Reading a nanobody interface with a Kribbella NTF2 family protein

The surface this nanobody covers belongs to a nuclear transport factor 2 family protein from Kribbella. Helices and strands form a largely hydrophobic pocket, bordered by loops carrying aromatic and polar side chains. All structures and binding outcomes here are computed estimates, and none has been measured.

Target: MTATETLLELEDQLWRANREGDGSFYAHWLREDALAVSKYGIIDKAAAVPGIQANHSPYLRTPRTDEKVIIVDENTAVITYRVEVTVLLDGQEAQFPSYASTVWNNTSGDWRVVFHQQTAL

Starting nanobody: QVQLVESGGGLVQPGGSLRLSCAASGFPFSVFRMNWVRQPPGKGLEWVSGISYNGSQKVYADSVEGRFTIIRDNDKKMVYLQMTSLKTEDTAVYYCAKDDSNFLGAEFPILSHEGQGTQVTVSS

Numbering is sequential along each chain, without an antibody scheme. Each round makes substitutions in the incumbent, the best binder so far.

Round 1. What happens with V to Y at position 59, F to I at position 103 and F to I at position 108? Prediction: the modelled interaction gets weaker. Originally, binder V59 touches target Y40, F103 nestles among target Y26, L35 and A36, and F108 meets target F96. The variant cannot be placed reliably, so lost aromatic packing is only a possible cause.

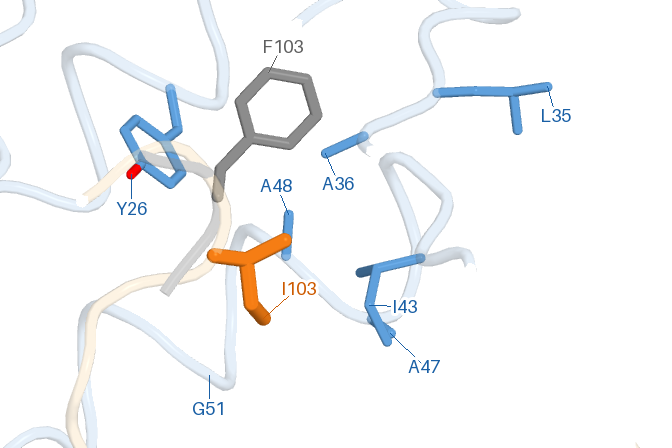
F to I at position 103 near target Y26, L35 and A36, with the old side chain gray, the new one orange and target residues blue. Each close-up shows one of several predicted models, with close polar atoms joined by dashes; the text counts only contacts that most of the models share.

Round 2. What does E to D at position 107 do? Prediction: the modelled interaction holds steady, and the incumbent stays. The shorter acid still touches target S38 and Q118 and adds a hydrogen bond to the target's A120 backbone, while binder D100 loses one to target S57.

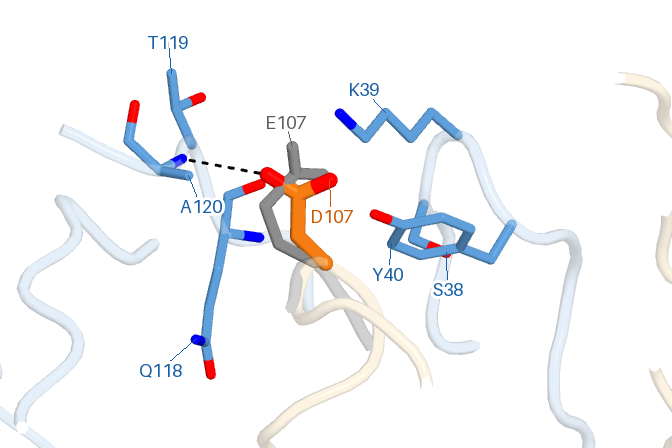
E to D at position 107, beside target S38, Q118 and A120.

Round 3. How about N to G at position 102? Prediction: modelled strength hardly changes, so asparagine stays. Glycine gives up a hydrogen bond to target N18 and packing against target Y59. New bonds from the binder's backbone to Y59 may compensate.

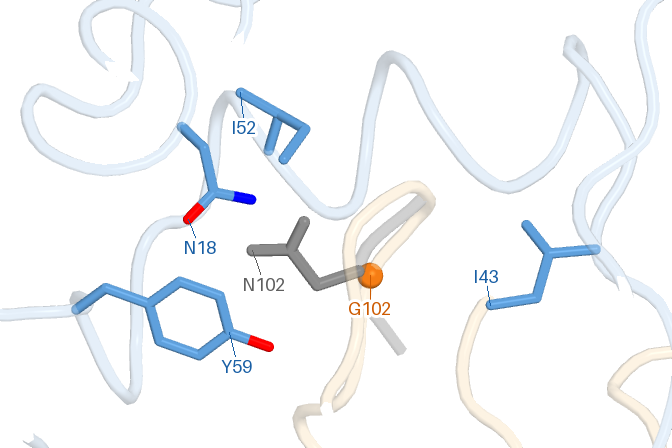
N to G at position 102, with target N18, I43 and Y59.

Round 4. What follows from R to W at position 33, D to E at position 100 and S to T at position 112? Prediction: a weaker modelled interaction. In the incumbent, R33 hydrogen bonds to the target backbone at Y40, D100 does so at H56 and S57, and S112 has no stable contact. With no dependable structure for the variant, the cause remains unclear.

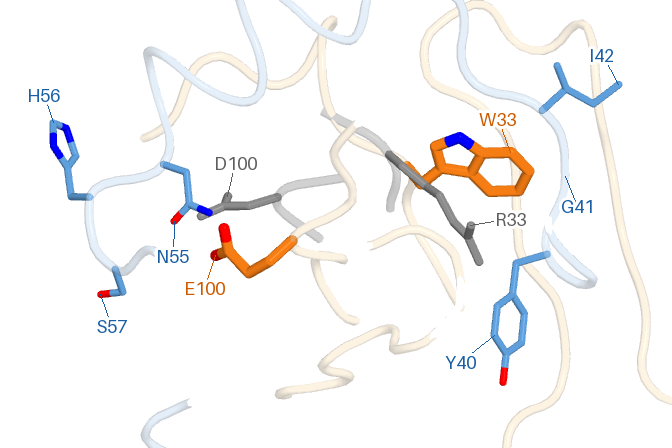
R to W at position 33 and D to E at position 100, near target Y40, H56 and S57.

Round 5. Does L to F at position 111 matter? Prediction: the modelled interaction gets much stronger, making this the incumbent. Leucine has no lasting contact, whereas phenylalanine rests against target Y40, and binder I110 now reaches target S57. The larger ring plausibly helps seat this end of the binder's long third loop.

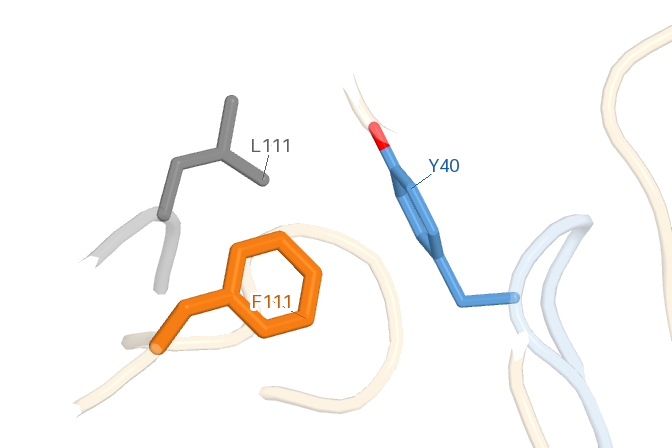
L to F at position 111 beside target Y40, with the old binder overlaid on the new pose.

Round 6. What comes of Y to H at position 53, Q to A at position 57 and P to L at position 109? Prediction: the modelled interaction strengthens, and all three carry forward. Binder residue 53 trades a hydrogen bond with target D44 for packing on target A47, residue 57 lets go of target I42, and residue 109 stays against target Y40. Binder P28, V31 and F32 gain contacts with target helix residues A54, A47 and G51. That packing may outweigh the lost hydrogen bonds, though no single substitution can take the credit.

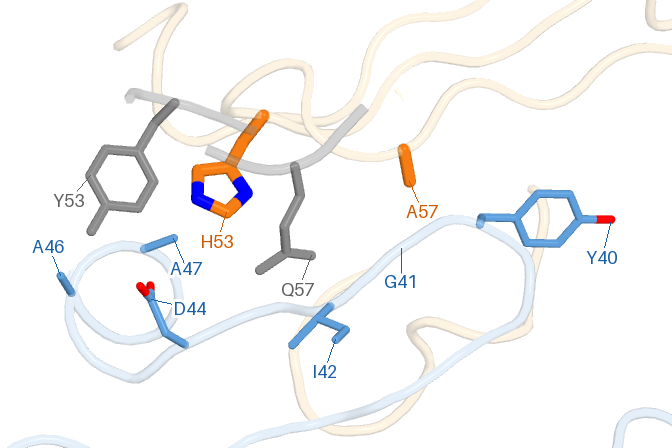
Y to H at position 53 and Q to A at position 57, near target I42, D44 and A47.

Round 7. What about E to L at position 107? Prediction: the modelled interaction becomes much weaker. In this incumbent, glutamate lies against target S38, Q118 and A120 and hydrogen bonds to the target's K39 backbone. Leucine cannot make that bond and only grazes target Y40, suggesting that the site prefers a polar tip.

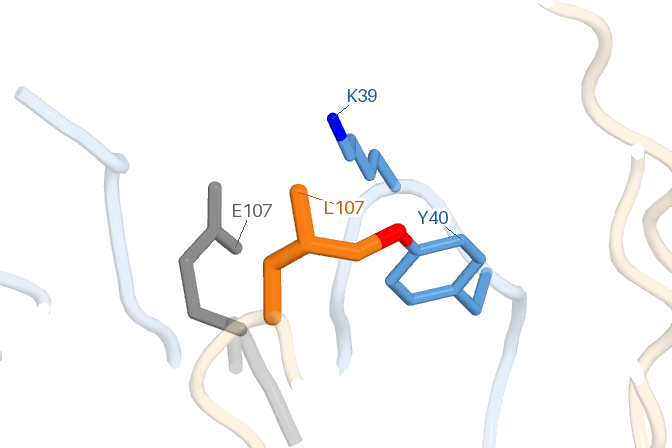
E to L at position 107 near target K39 and Y40, with the old binder overlaid on the new pose.

Round 8. How does S to R at position 52 fare? Prediction: modelled binding weakens sharply. Serine just brushes target Y40 and G41, while arginine reaches target I42 and forms a salt bridge with target D44. However, binder P28 and V31 lose their contacts with target A54 and A47, so accommodating the long side chain may disturb the fit elsewhere.

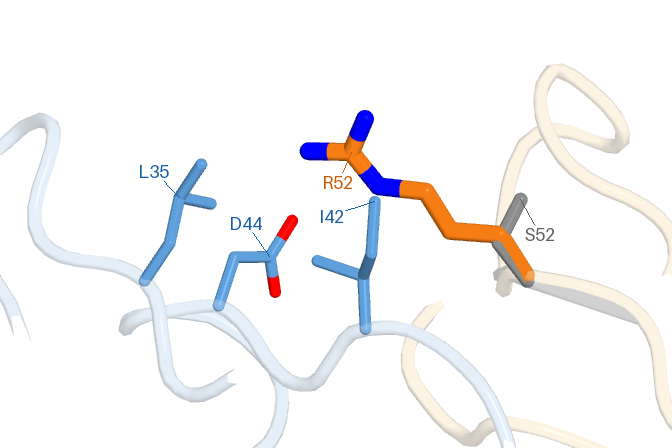
S to R at position 52 near target I42 and D44, with the old binder overlaid on the new pose.

Round 9. What is the effect of E to G at position 107? Prediction: a much weaker modelled interaction. The hydrogen bond to target K39 disappears, and contact with target S38, Q118 and A120 becomes faint. Alongside the aspartate and leucine results, this points to a need for an acidic group that can reach the target backbone.

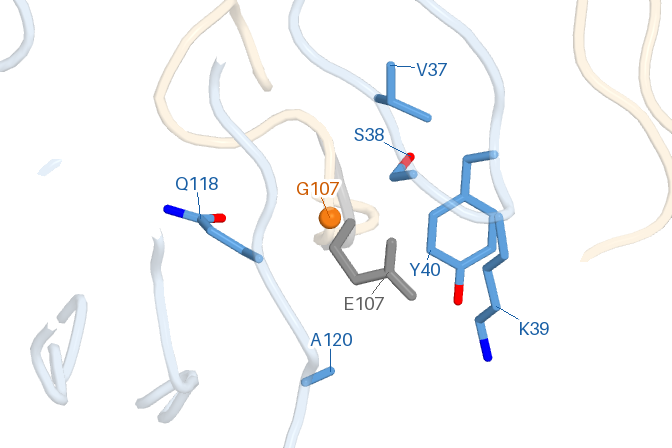
E to G at position 107, with target S38, K39, Q118 and A120.

Round 10. Where does A to T at position 57 lead? Prediction: the modelled interaction is about as strong as before, and alanine stays. Threonine turns a light touch on target Y40 and G41 into fuller packing, which apparently adds little.

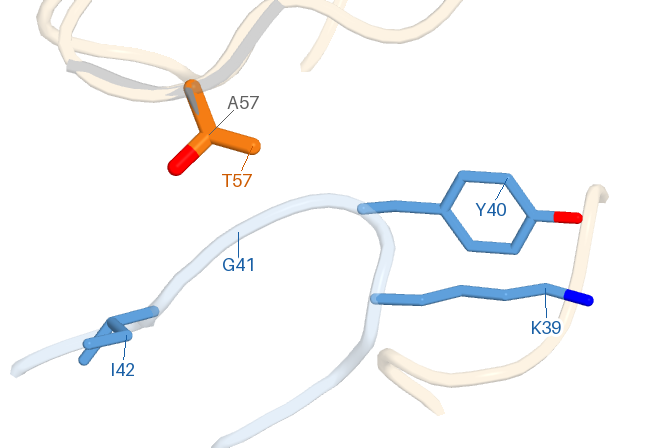
A to T at position 57, beside target Y40 and G41.

Round 11. And V to I at position 31? Prediction: the modelled interaction gets far weaker. Both side chains sit against target A47 and P50, and binder K98 even gains a hydrogen bond to target H56. The contacts do not explain this loss.

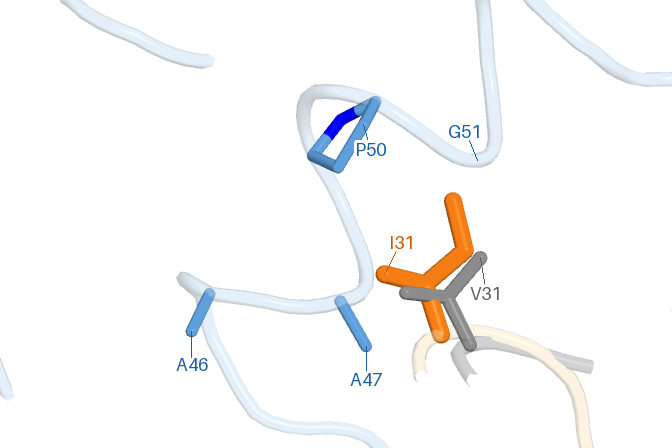
V to I at position 31, beside target A47 and P50.

Round 12. What does F to Q at position 27 change? Prediction: modelled binding is much weaker. Neither residue steadily touches the target, yet binder V31, F32 and N102 lose contact with target A47, G51 and I52, respectively. Phenylalanine may brace the binder's first loop from within, a job poorly suited to polar glutamine.

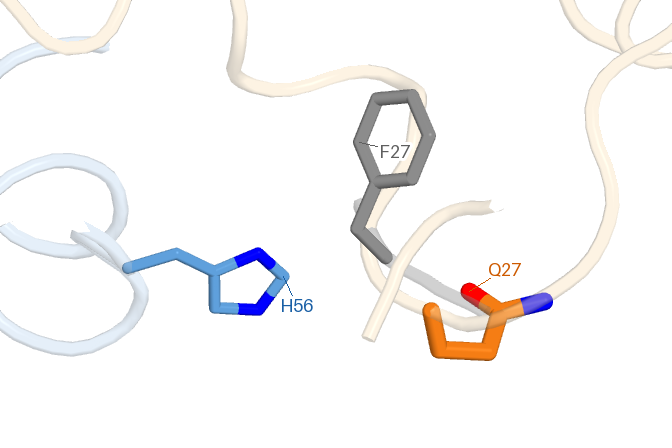
F to Q at position 27, with target H56.

Round 13. What results from A to E at position 57, F to L at position 103 and F to M at position 111? Prediction: the modelled interaction weakens greatly. Binder E57 reaches target I42, but L103 loses the ring's contacts with target Y26, A34, A48 and V113. Binder F111 only skims target L89 in this incumbent, and methionine finds no stable partner. An underfilled pocket is a reasonable suspect, but the effects cannot be separated.

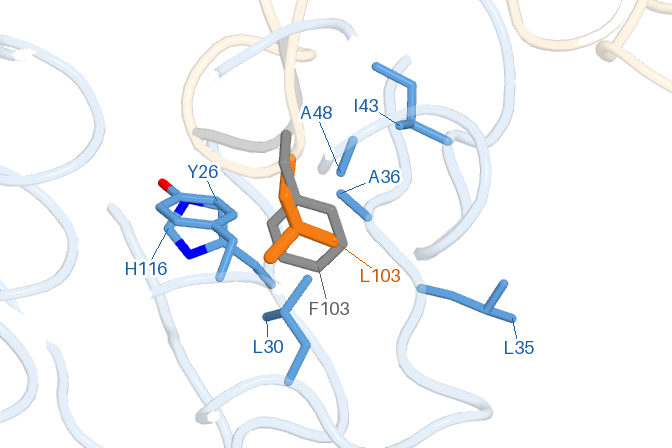
F to L at position 103, among target Y26, L30, L35 and H116.

Round 14. How does F to V at position 103 compare? Prediction: far weaker modelled binding. Valine touches target Y26, A48 and I52 but misses target L30, A34, L35, A36, V113 and H116. This lone substitution supports the idea that the pocket needs bulk as well as hydrophobicity.

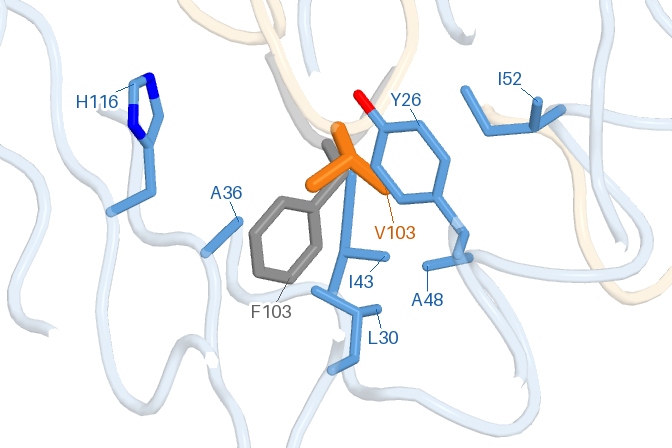
F to V at position 103, among target Y26, A48, I52 and H116.

Round 15. What happens with G to S at position 105? Prediction: the modelled interaction gets stronger, and serine joins the incumbent. Glycine's backbone bond to target Q118 gives way to hydrogen bonding and packing with target Y59, which binder D100 and N102 also newly contact. The small hydroxyl side chain may organize a polar network around that tyrosine, offsetting losses such as binder F103's contact with target Y26.

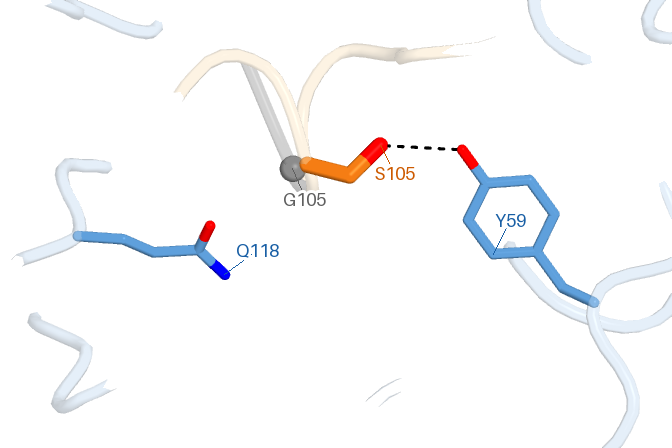
G to S at position 105, with target Y59 and Q118.

Round 16. With S105 in place, what does E to L at position 107 do? Prediction: the modelled interaction again gets much weaker. This time leucine keeps the packing against target S38, K39, Q118 and A120 and adds target T119, but lacks the bond to the K39 backbone. Packing alone seems unable to replace the acid.

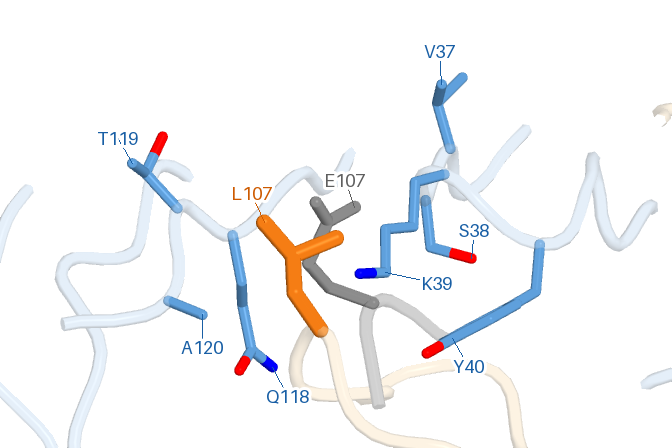
E to L at position 107, among target S38, K39, Q118, T119 and A120.

The best design is the round 15 variant, predicted to bind much more strongly than the start. It carries H53, A57, S105, L109 and F111.

Final nanobody: QVQLVESGGGLVQPGGSLRLSCAASGFPFSVFRMNWVRQPPGKGLEWVSGISHNGSAKVYADSVEGRFTIIRDNDKKMVYLQMTSLKTEDTAVYYCAKDDSNFLSAEFLIFSHEGQGTQVTVSS

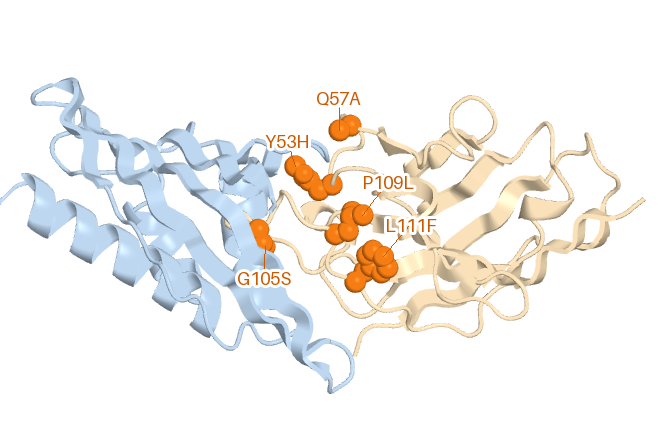
The final complex, with the target pale blue, the binder pale orange and side chains that differ from the start as orange spheres.

What does this target want? The predictions favor an interface carried by the binder's long third loop. It needs a large aromatic at 103 for the pocket, an acid at 107 near target K39, and a small polar residue at 105 facing target Y59. Binder L104 adds hydrophobic packing against target L14 and W15, as F108 does against target F96. Phenylalanine is preferred to leucine at 111, although its contact with target Y40 does not persist in the final model.

Elsewhere, the predictions favor keeping binder F27 and V31, where the first loop meets the target helix, and taking H53, A57 and L109 as a set. They argue against shrinking 103, removing the acid at 107, enlarging 31 to isoleucine, or placing glutamine at 27 or arginine at 52, even when that arginine offers a salt bridge.